# Nanobody substitutions against a Thermomonas zinc-finger protein

The binder covers a β-strand, the loop that follows it, and nearby parts of another strand and a helix on a transcription factor zinc-finger domain-containing protein from Thermomonas. This surface mixes hydrophobic and acidic side chains. All structures and outcomes here are computed predictions, and none has been measured in the lab.

Target sequence: MPNDATLPEALTCPKCQAQMRIQRYPENDAYRCEGCRGLWLPLMAHEQLEERAEQIDPEQYRGSSGPEPRTLMCPQCEFVPLIRMVDVEQPDLHFESCKECYGRYYDAGEFRQVSEDPSFLERLFGRD

Starting nanobody: QVQLVESGGGSVQAGGSLRLSCAASGRTSSLKAMAWFRQAPGKERENVAVILWVSGATYYAESVKGRFTISRDNAKNTVYLQMNSLKPEDTAVYYCAADSRRFIVIGAEEEYDYWGQGTQVTVSS

The predicted pose of the binder on its target:
């Protein structure tokens, strides 16, 4: 079959419930929340858009200072909770992933920071 | 391919201490996280502790927090579990596990690709 990827123009943000608007790129699409500025990346987008992370996600990641986050629900799948994933190389960073559609939610700025190479200085200075 | 070998298990009276070791061999440069799990008779396997390889960040189950310490020795490719103030409820087979993925659900056993054979820890009252 020919390529027939039809993604919706908008989604409901899993964190703040505001509208997320689609942003289209040659490799895939992304959704930006108009409220919290969070980012939803559909299937494969995190790999395909990684080299555009600075363009797609220019925000400064400011961390979370509120109460423990509640379980977020997938914006594309009915009644599917997102699962928190930790970046083992930058353990203060995390994102939520859907096991059904494989989309990912990032807080504003987090996709760009996860996409950087945090081990460069460790390789440069070596280990014991 | 990575191989994990646990050691240090045994029997001890309540209140005692044991130190478990897990030696990793093979293509260990790809490892990103190592963990200890345990399985008591008739129970499901549960995470005890996790250490992230690069950062050294650690995570513990609530039932062992303050009593158990996970640590590593980079020169020996070895992870340790220091178990203090042991209780009969700590009796279990302890498993070492490791993973090479950058993004994981901390403590979820399906995230770990490599497993040791396990070592028995028995705590008598």
């Amino acid at each position: 079959m020919p390529n027939d990827a039809t993604l919706p123009e908008a989604l409901t943000c899993p964190k703040c419930q505001a509208q997320m608007r689609i942003q289209r790129y040659p490799e895939n699409d992304a959704y930006r929340c108009e409220g919290c500025r969070g980012l939803w990346l559909p299937l494969m987008a995190h790999e395909q858009l990684e080299e555009r992370a600075e363009q797609i996600d220019p925000e400064q990641y400011r961390g979370s200072s509120g109460p423990e986050p509640r379980t977020l629900m997938c914006p594309q799948c009915e009644f599917v909770p997102l699962i928190r994933m930790v970046d083992v190389e930058q353990p203060d960073l995390h994102f939520e992933s859907c096991k059904e559609c494989y989309g990912r939610y990032y807080d504003a700025g987090e996709f760009r920071q996860v996409s950087e190479d945090p081990s460069f200085l460790e390789r440069l200075f070596g280990r014991d | 391919q990575v191989q994990l070998v646990e050691s240090g298990g045994g029997s001890v009276q309540a209140g005692g201490s044991l130190r478990l070791s897990c030696a990793a061999s093979g293509r260990t440069s790809s490892l990103k996280a190592m963990a200890w799990f345990r399985q008591a008779p008739g129970k499901e396997r549960e995470n005890v502790a996790v250490i992230l390889w690069v950062s050294g960040a650690t995570y513990y189950a609530e039932s062992v927090k303050g009593r158990f310490t996970i640590s590593r020795d980079n020169a020996k490719n070895t992870v340790y579990l220091q178990m203090n103030s042991l209780k009969p409820e700590d009796t279990a087979v302890y498993y070492c596990a490791a993973d090479s993925r950058r993004f994981i659900v901390i403590g979820a056993e399906e995230e770990y690709d490599y497993w040791g054979q396990g070592t028995q820890v028995t705590v008598s009252s």

Numbering is sequential along each chain and follows no antibody scheme. At the start, the binder's CDR3 runs alongside the target strand, while CDR1 and CDR2 meet the loop. Each variant is made from the incumbent, the best design so far.

## K32P/I106F

Checked in silico, K32P/I106F looks like a large downgrade. In the incumbent, binder Lys32 rests on target Val88 and forms a salt bridge with Glu89, while binder Ile106 touches target Val86. The variant cannot be placed reliably. Proline removes a charge and constrains the backbone, and phenylalanine adds bulk, so either could be responsible.

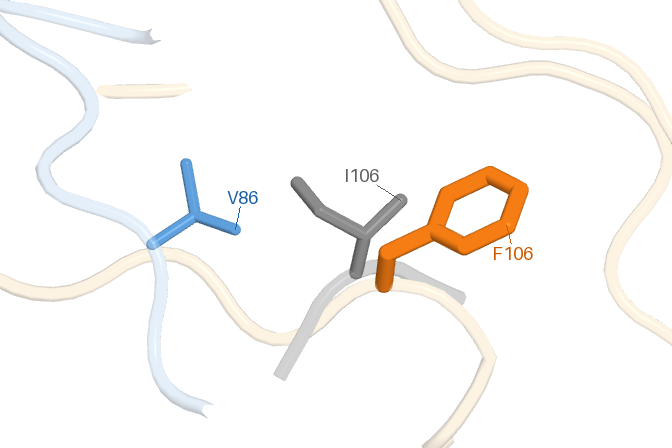
I106F overlaid on the earlier pose near target Val86, with the old side chain gray, the new one orange and target residues blue. Throughout, dashed lines are the polar contacts of just the one model drawn; some don't hold up in repeat predictions, and the text doesn't count them.

## S55T/R101A

Basically, S55T/R101A leaves predicted binding about where it is, and the incumbent stays. Binder residue 55 lies against target Pro91 as either serine or threonine. Binder residue 101 only grazes target Val88 before and after, suggesting that its long, charged side chain contributes little.

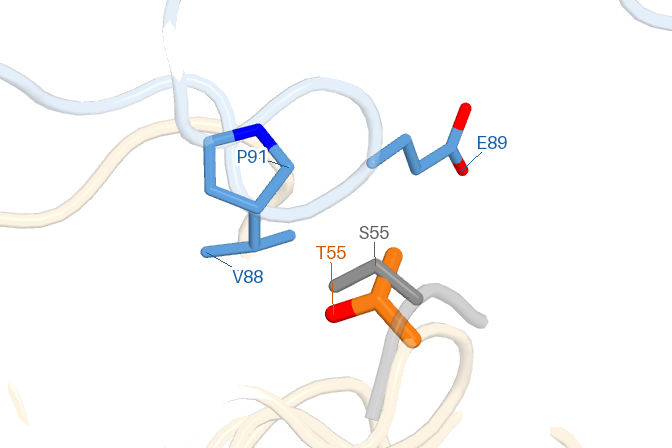
S55T with target Val88, Glu89 and Pro91.

## L52Y/V105T

For L52Y/V105T, predicted binding is much lower. Binder Leu52 originally covers target Val88 and Pro91, and binder Val105 meets target Ile83. Both substitutions bring a hydroxyl to a hydrophobic contact, but no dependable complex emerges, and this pair alone cannot separate their effects.

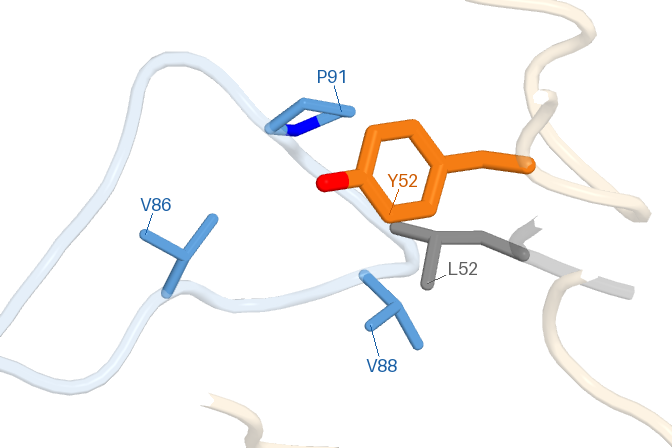
L52Y with target Val86, Val88 and Pro91.

## R102E/I104T

What R102E/I104T produces is far weaker modelled binding, with no trustworthy placement. In the incumbent, binder Arg102 forms a salt bridge with target Asp87, touches Glu89 and hydrogen-bonds to the Val114 backbone. The backbones of binder residues 102 and 104 pair with those of target Val88 and Val86, respectively. Glutamate may be repelled by the acidic patch, and threonine offers target Val88 less hydrophobic surface than isoleucine.

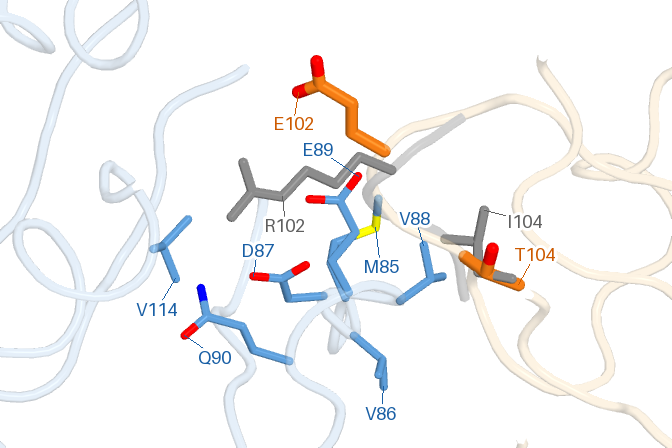
R102E/I104T overlaid on the earlier pose, with target Met85 through Gln90 and Val114.

## L52K/F103L

In silico, L52K/F103L looks like a major downgrade, and its binding geometry is uncertain. The incumbent's Phe103 nestles against target Asp87, Phe95 and Val114. Leucine may fill that space less well, while lysine brings a charge to where binder Leu52 meets nonpolar target residues.

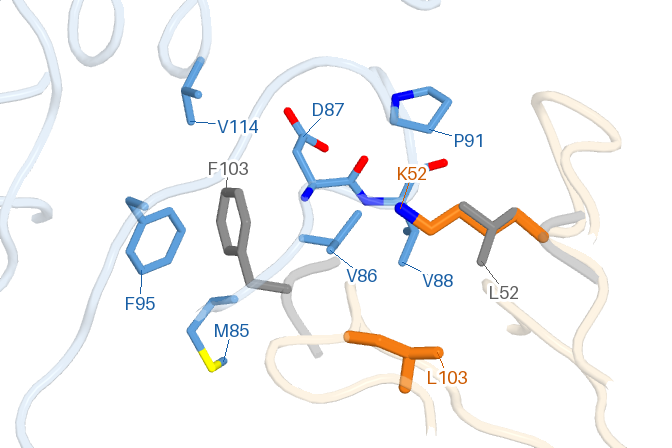
L52K/F103L overlaid on the earlier pose, with target Met85 through Val88, Pro91, Phe95 and Val114.

## F103Y

F103Y pushes predicted binding sharply downward. One added hydroxyl is enough to leave the binder without a convincing position. The site beside target Phe95 and Val114 probably suits a bare ring, since burying a hydroxyl is costly without a hydrogen-bond partner.

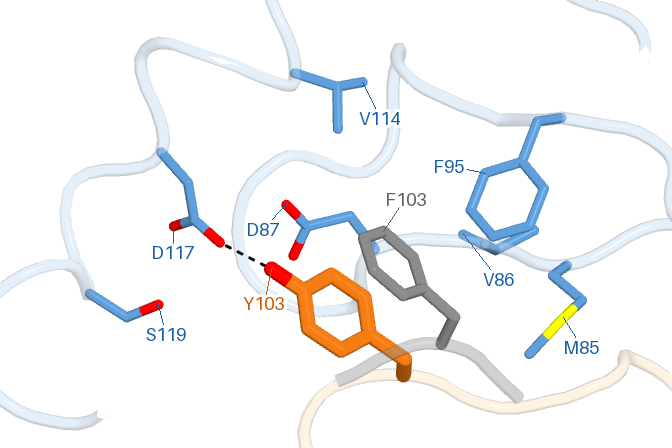
F103Y with target residues including Met85, Asp87, Phe95 and Val114.

## L52M/R102Y

For L52M/R102Y, computed binding is far lower, and the new contacts cannot be assigned. Methionine keeps binder position 52 hydrophobic, whereas tyrosine cannot reproduce the salt bridge from binder Arg102 to target Asp87. The lost charge is a plausible cause, though it is not isolated.

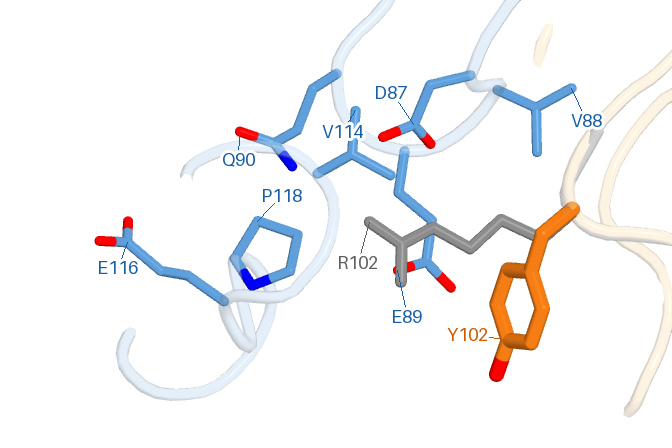
R102Y overlaid on the earlier pose, with target residues including Asp87, Val88, Glu89 and Val114.

## V105T

V105T alone produces tighter predicted binding and becomes the incumbent. Where binder Val105 leans on target Ile83, Thr105 hydrogen-bonds to the backbone of target Arg84. Threonine keeps valine's branched shape, and its hydroxyl appears to find a partner on the strand. This points to tyrosine as the likelier problem in L52Y/V105T.

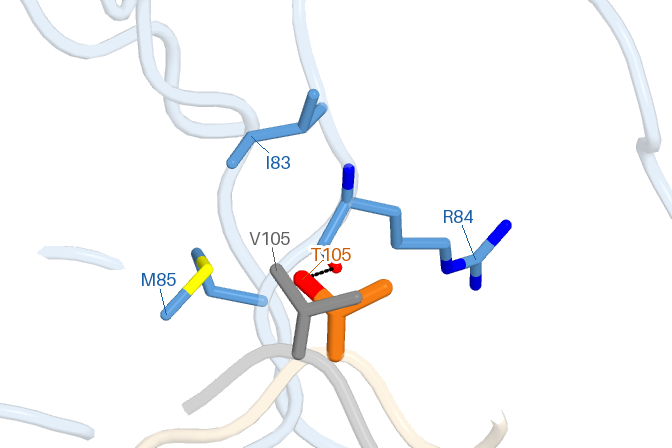
V105T with target Ile83, Arg84 and Met85.

## L52F/S55A

Checked computationally, L52F/S55A looks like an upgrade, and both substitutions carry forward. Binder Phe52 retains the contacts with target Val88 and Pro91 and also reaches Val86. Binder Ala55 stays against target Pro91, while binder Lys32 loses touch with target Val88. Broader hydrophobic coverage may explain the gain, but the credit belongs to the pair.

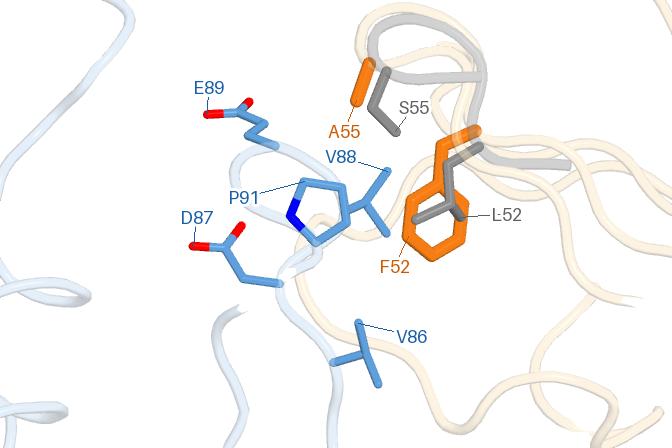
L52F/S55A with target Val86 through Glu89 and Pro91.

## F52Y

Basically, F52Y drives modelled binding steeply downward, leaving no reliable arrangement of the complex. The patch formed by target Val86, Val88 and Pro91 accepts phenylalanine, so the hydroxyl is the probable difficulty. That reading also fits L52Y/V105T.

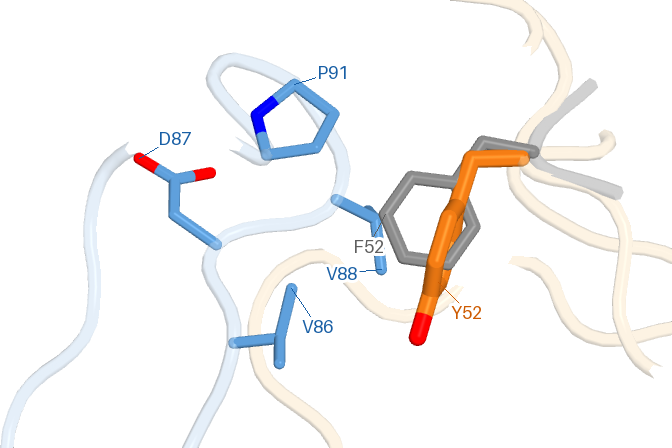
F52Y with target Val86, Asp87, Val88 and Pro91.

## K32Y/I104L

For K32Y/I104L, expected binding is much lower, and the binder's placement is unresolved. Tyrosine removes the charge that binder Lys32 pairs with target Glu89. Leucine lacks the β-branching of binder Ile104, which may help hold the backbone extended against target Val86. Either change could matter.

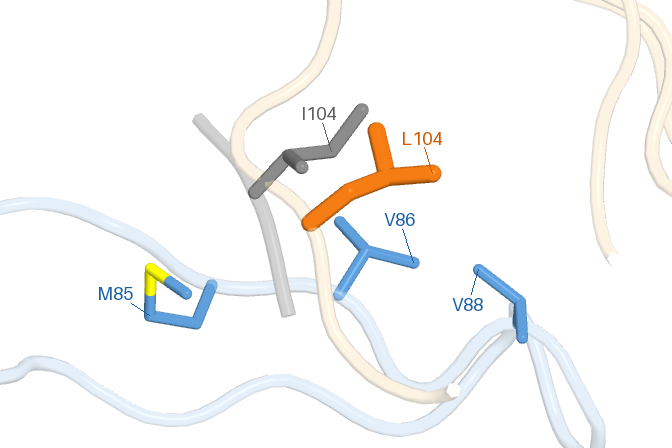
I104L with target Met85, Val86 and Val88.

## V54R/E111S

What V54R/E111S produces is tighter computed binding, making it the incumbent. Binder Val54 has no stable target contact, but Arg54 lies against target Glu89 and forms a salt bridge with it. Binder Arg102 meanwhile gives up a salt bridge to that same glutamate. Binder residue 111 makes no lasting contact in either form. The new charge pair is a plausible explanation, although removing a negative charge could also help against an acidic surface.

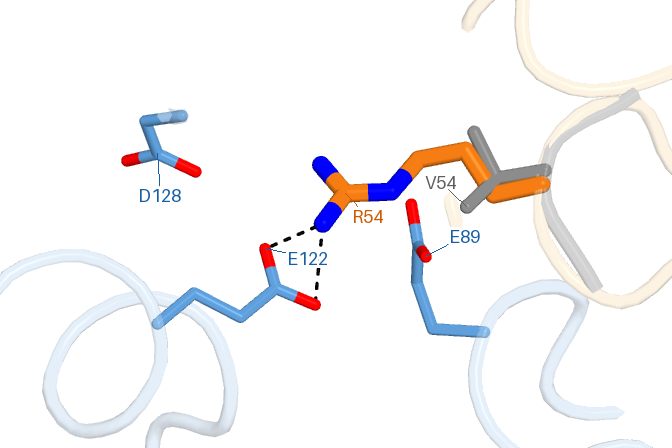
V54R with target Glu89, Glu122 and Asp128.

## R102S

Modelled on its own, R102S looks like a severe downgrade. Serine keeps the backbone pairing with target Val88 but loses the Asp87 salt bridge, the Glu89 contact and the hydrogen bond to Val114, touching target Arg123 instead. Binder Phe103 exchanges target Val114 for Phe120, Arg123 and Leu124. These new contacts apparently cannot replace what the arginine side chain supplies.

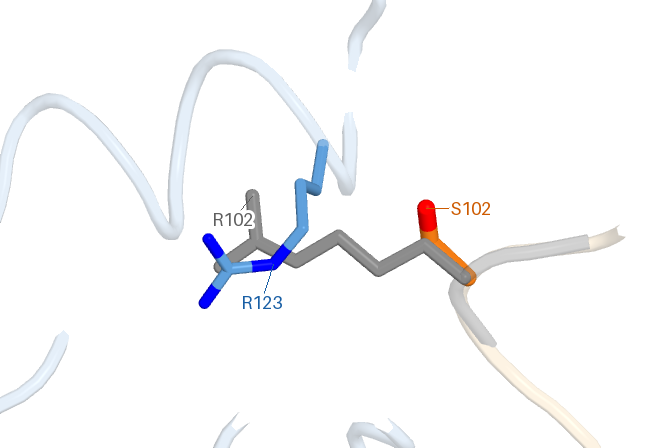
R102S with target Arg123, the old binder overlaid on the new pose.

## F103W/T105M

F103W/T105M pushes predicted binding far downward. Binder Trp103 keeps the incumbent's contacts with target Met85, Asp87, Phe95 and Val114, and adds Val86, Leu93 and His94. Binder Met105 touches target Ile83, as the incumbent's Thr105 now does, but loses the hydrogen bond to target Arg84. Binder Arg102 also loses its bond to the target Val114 backbone. The extra bulk may cost more in polar interactions than it returns in packing.

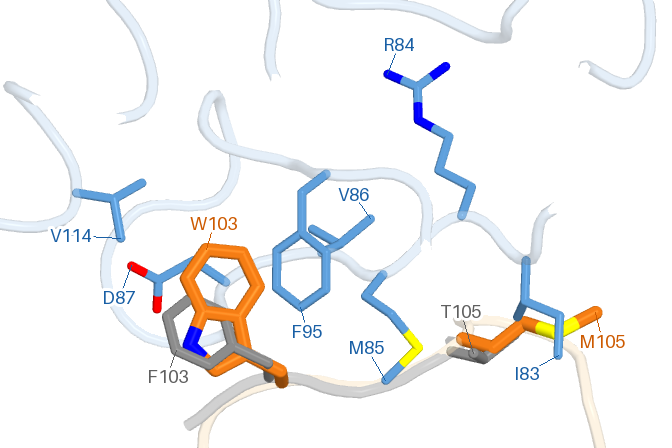
F103W/T105M with target Ile83 through Asp87, Phe95 and Val114.

## K32N/A57V

For K32N/A57V, modelled binding is lower. Binder Asn32 touches target Val88 but lacks lysine's salt bridge to Glu89. Binder residue 57 meets target Pro91 as either alanine or valine. The missing charge pair is the visible loss, though the larger valine may contribute.

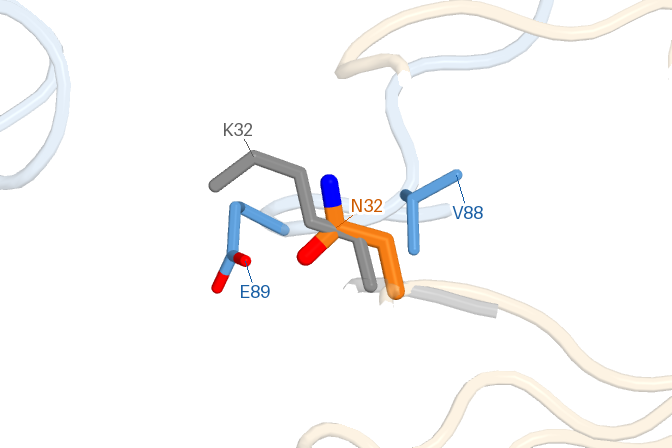
K32N with target Val88 and Glu89.

## F52L/T105E

F52L/T105E produces essentially unaltered predicted binding, so the incumbent stays. Binder Leu52 holds target Val88 and Pro91 but no longer reaches Val86. Binder Glu105 touches target Ile83 without bonding to Arg84, and binder Phe103 loses target Met85. The contacts do not explain why these losses are tolerated.

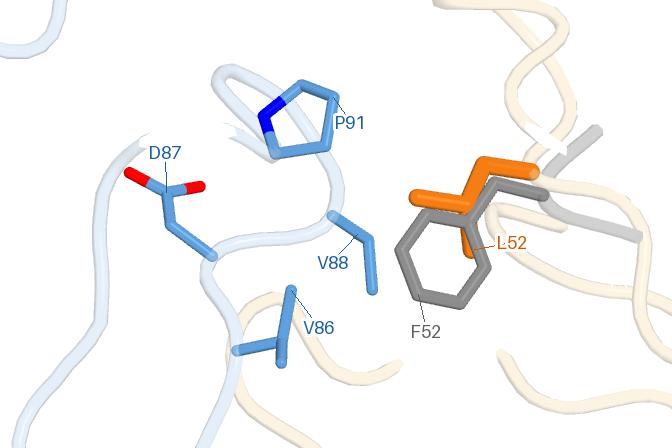
F52L with target Val86, Asp87, Val88 and Pro91.

## V105T/L52F/S55A/V54R/E111S together

The best design overall carries these substitutions. Its predicted binding is far better than that of the starting nanobody, and its modelled interface is moderately confident.

Sequence: QVQLVESGGGSVQAGGSLRLSCAASGRTSSLKAMAWFRQAPGKERENVAVIFWRAGATYYAESVKGRFTISRDNAKNTVYLQMNSLKPEDTAVYYCAADSRRFITIGAEESYDYWGQGTQVTVSS

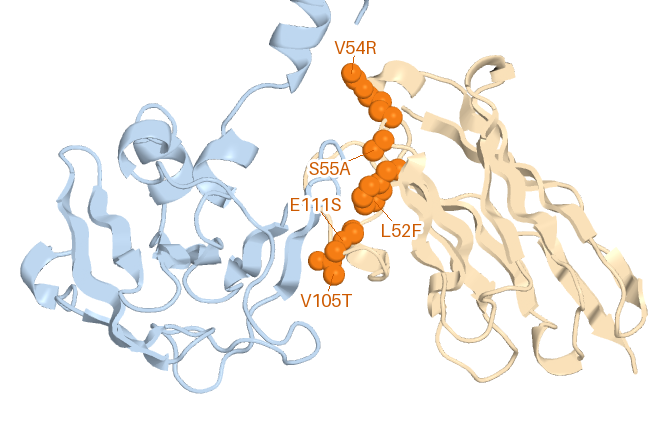
The whole complex, with the target pale blue, the binder pale orange and side chains that differ from the start as orange spheres.

## What the target wants

The predictions favor a CDR3 that pairs its backbone with target Val86 and Val88 through binder Ile104 and Arg102. The clearest side-chain preferences are arginine at binder position 102, facing target Asp87, and phenylalanine at 103, against target Phe95 and Val114. At binder position 105, threonine improves on valine, although glutamate is tolerated alongside F52L.

Around that core, the predictions favor nonpolar phenylalanine or leucine at binder position 52 and small residues at 55 and 57, all beside target Pro91. They also favor positive charges at binder positions 32 and 54, facing target Glu89, though that evidence comes from paired substitutions.

The models argue most directly against tyrosine at binder position 52 or 103 and against giving up binder Arg102. They also disfavor the bulkier F103W/T105M pair, which touches more of the target but loses hydrogen bonds to its backbone.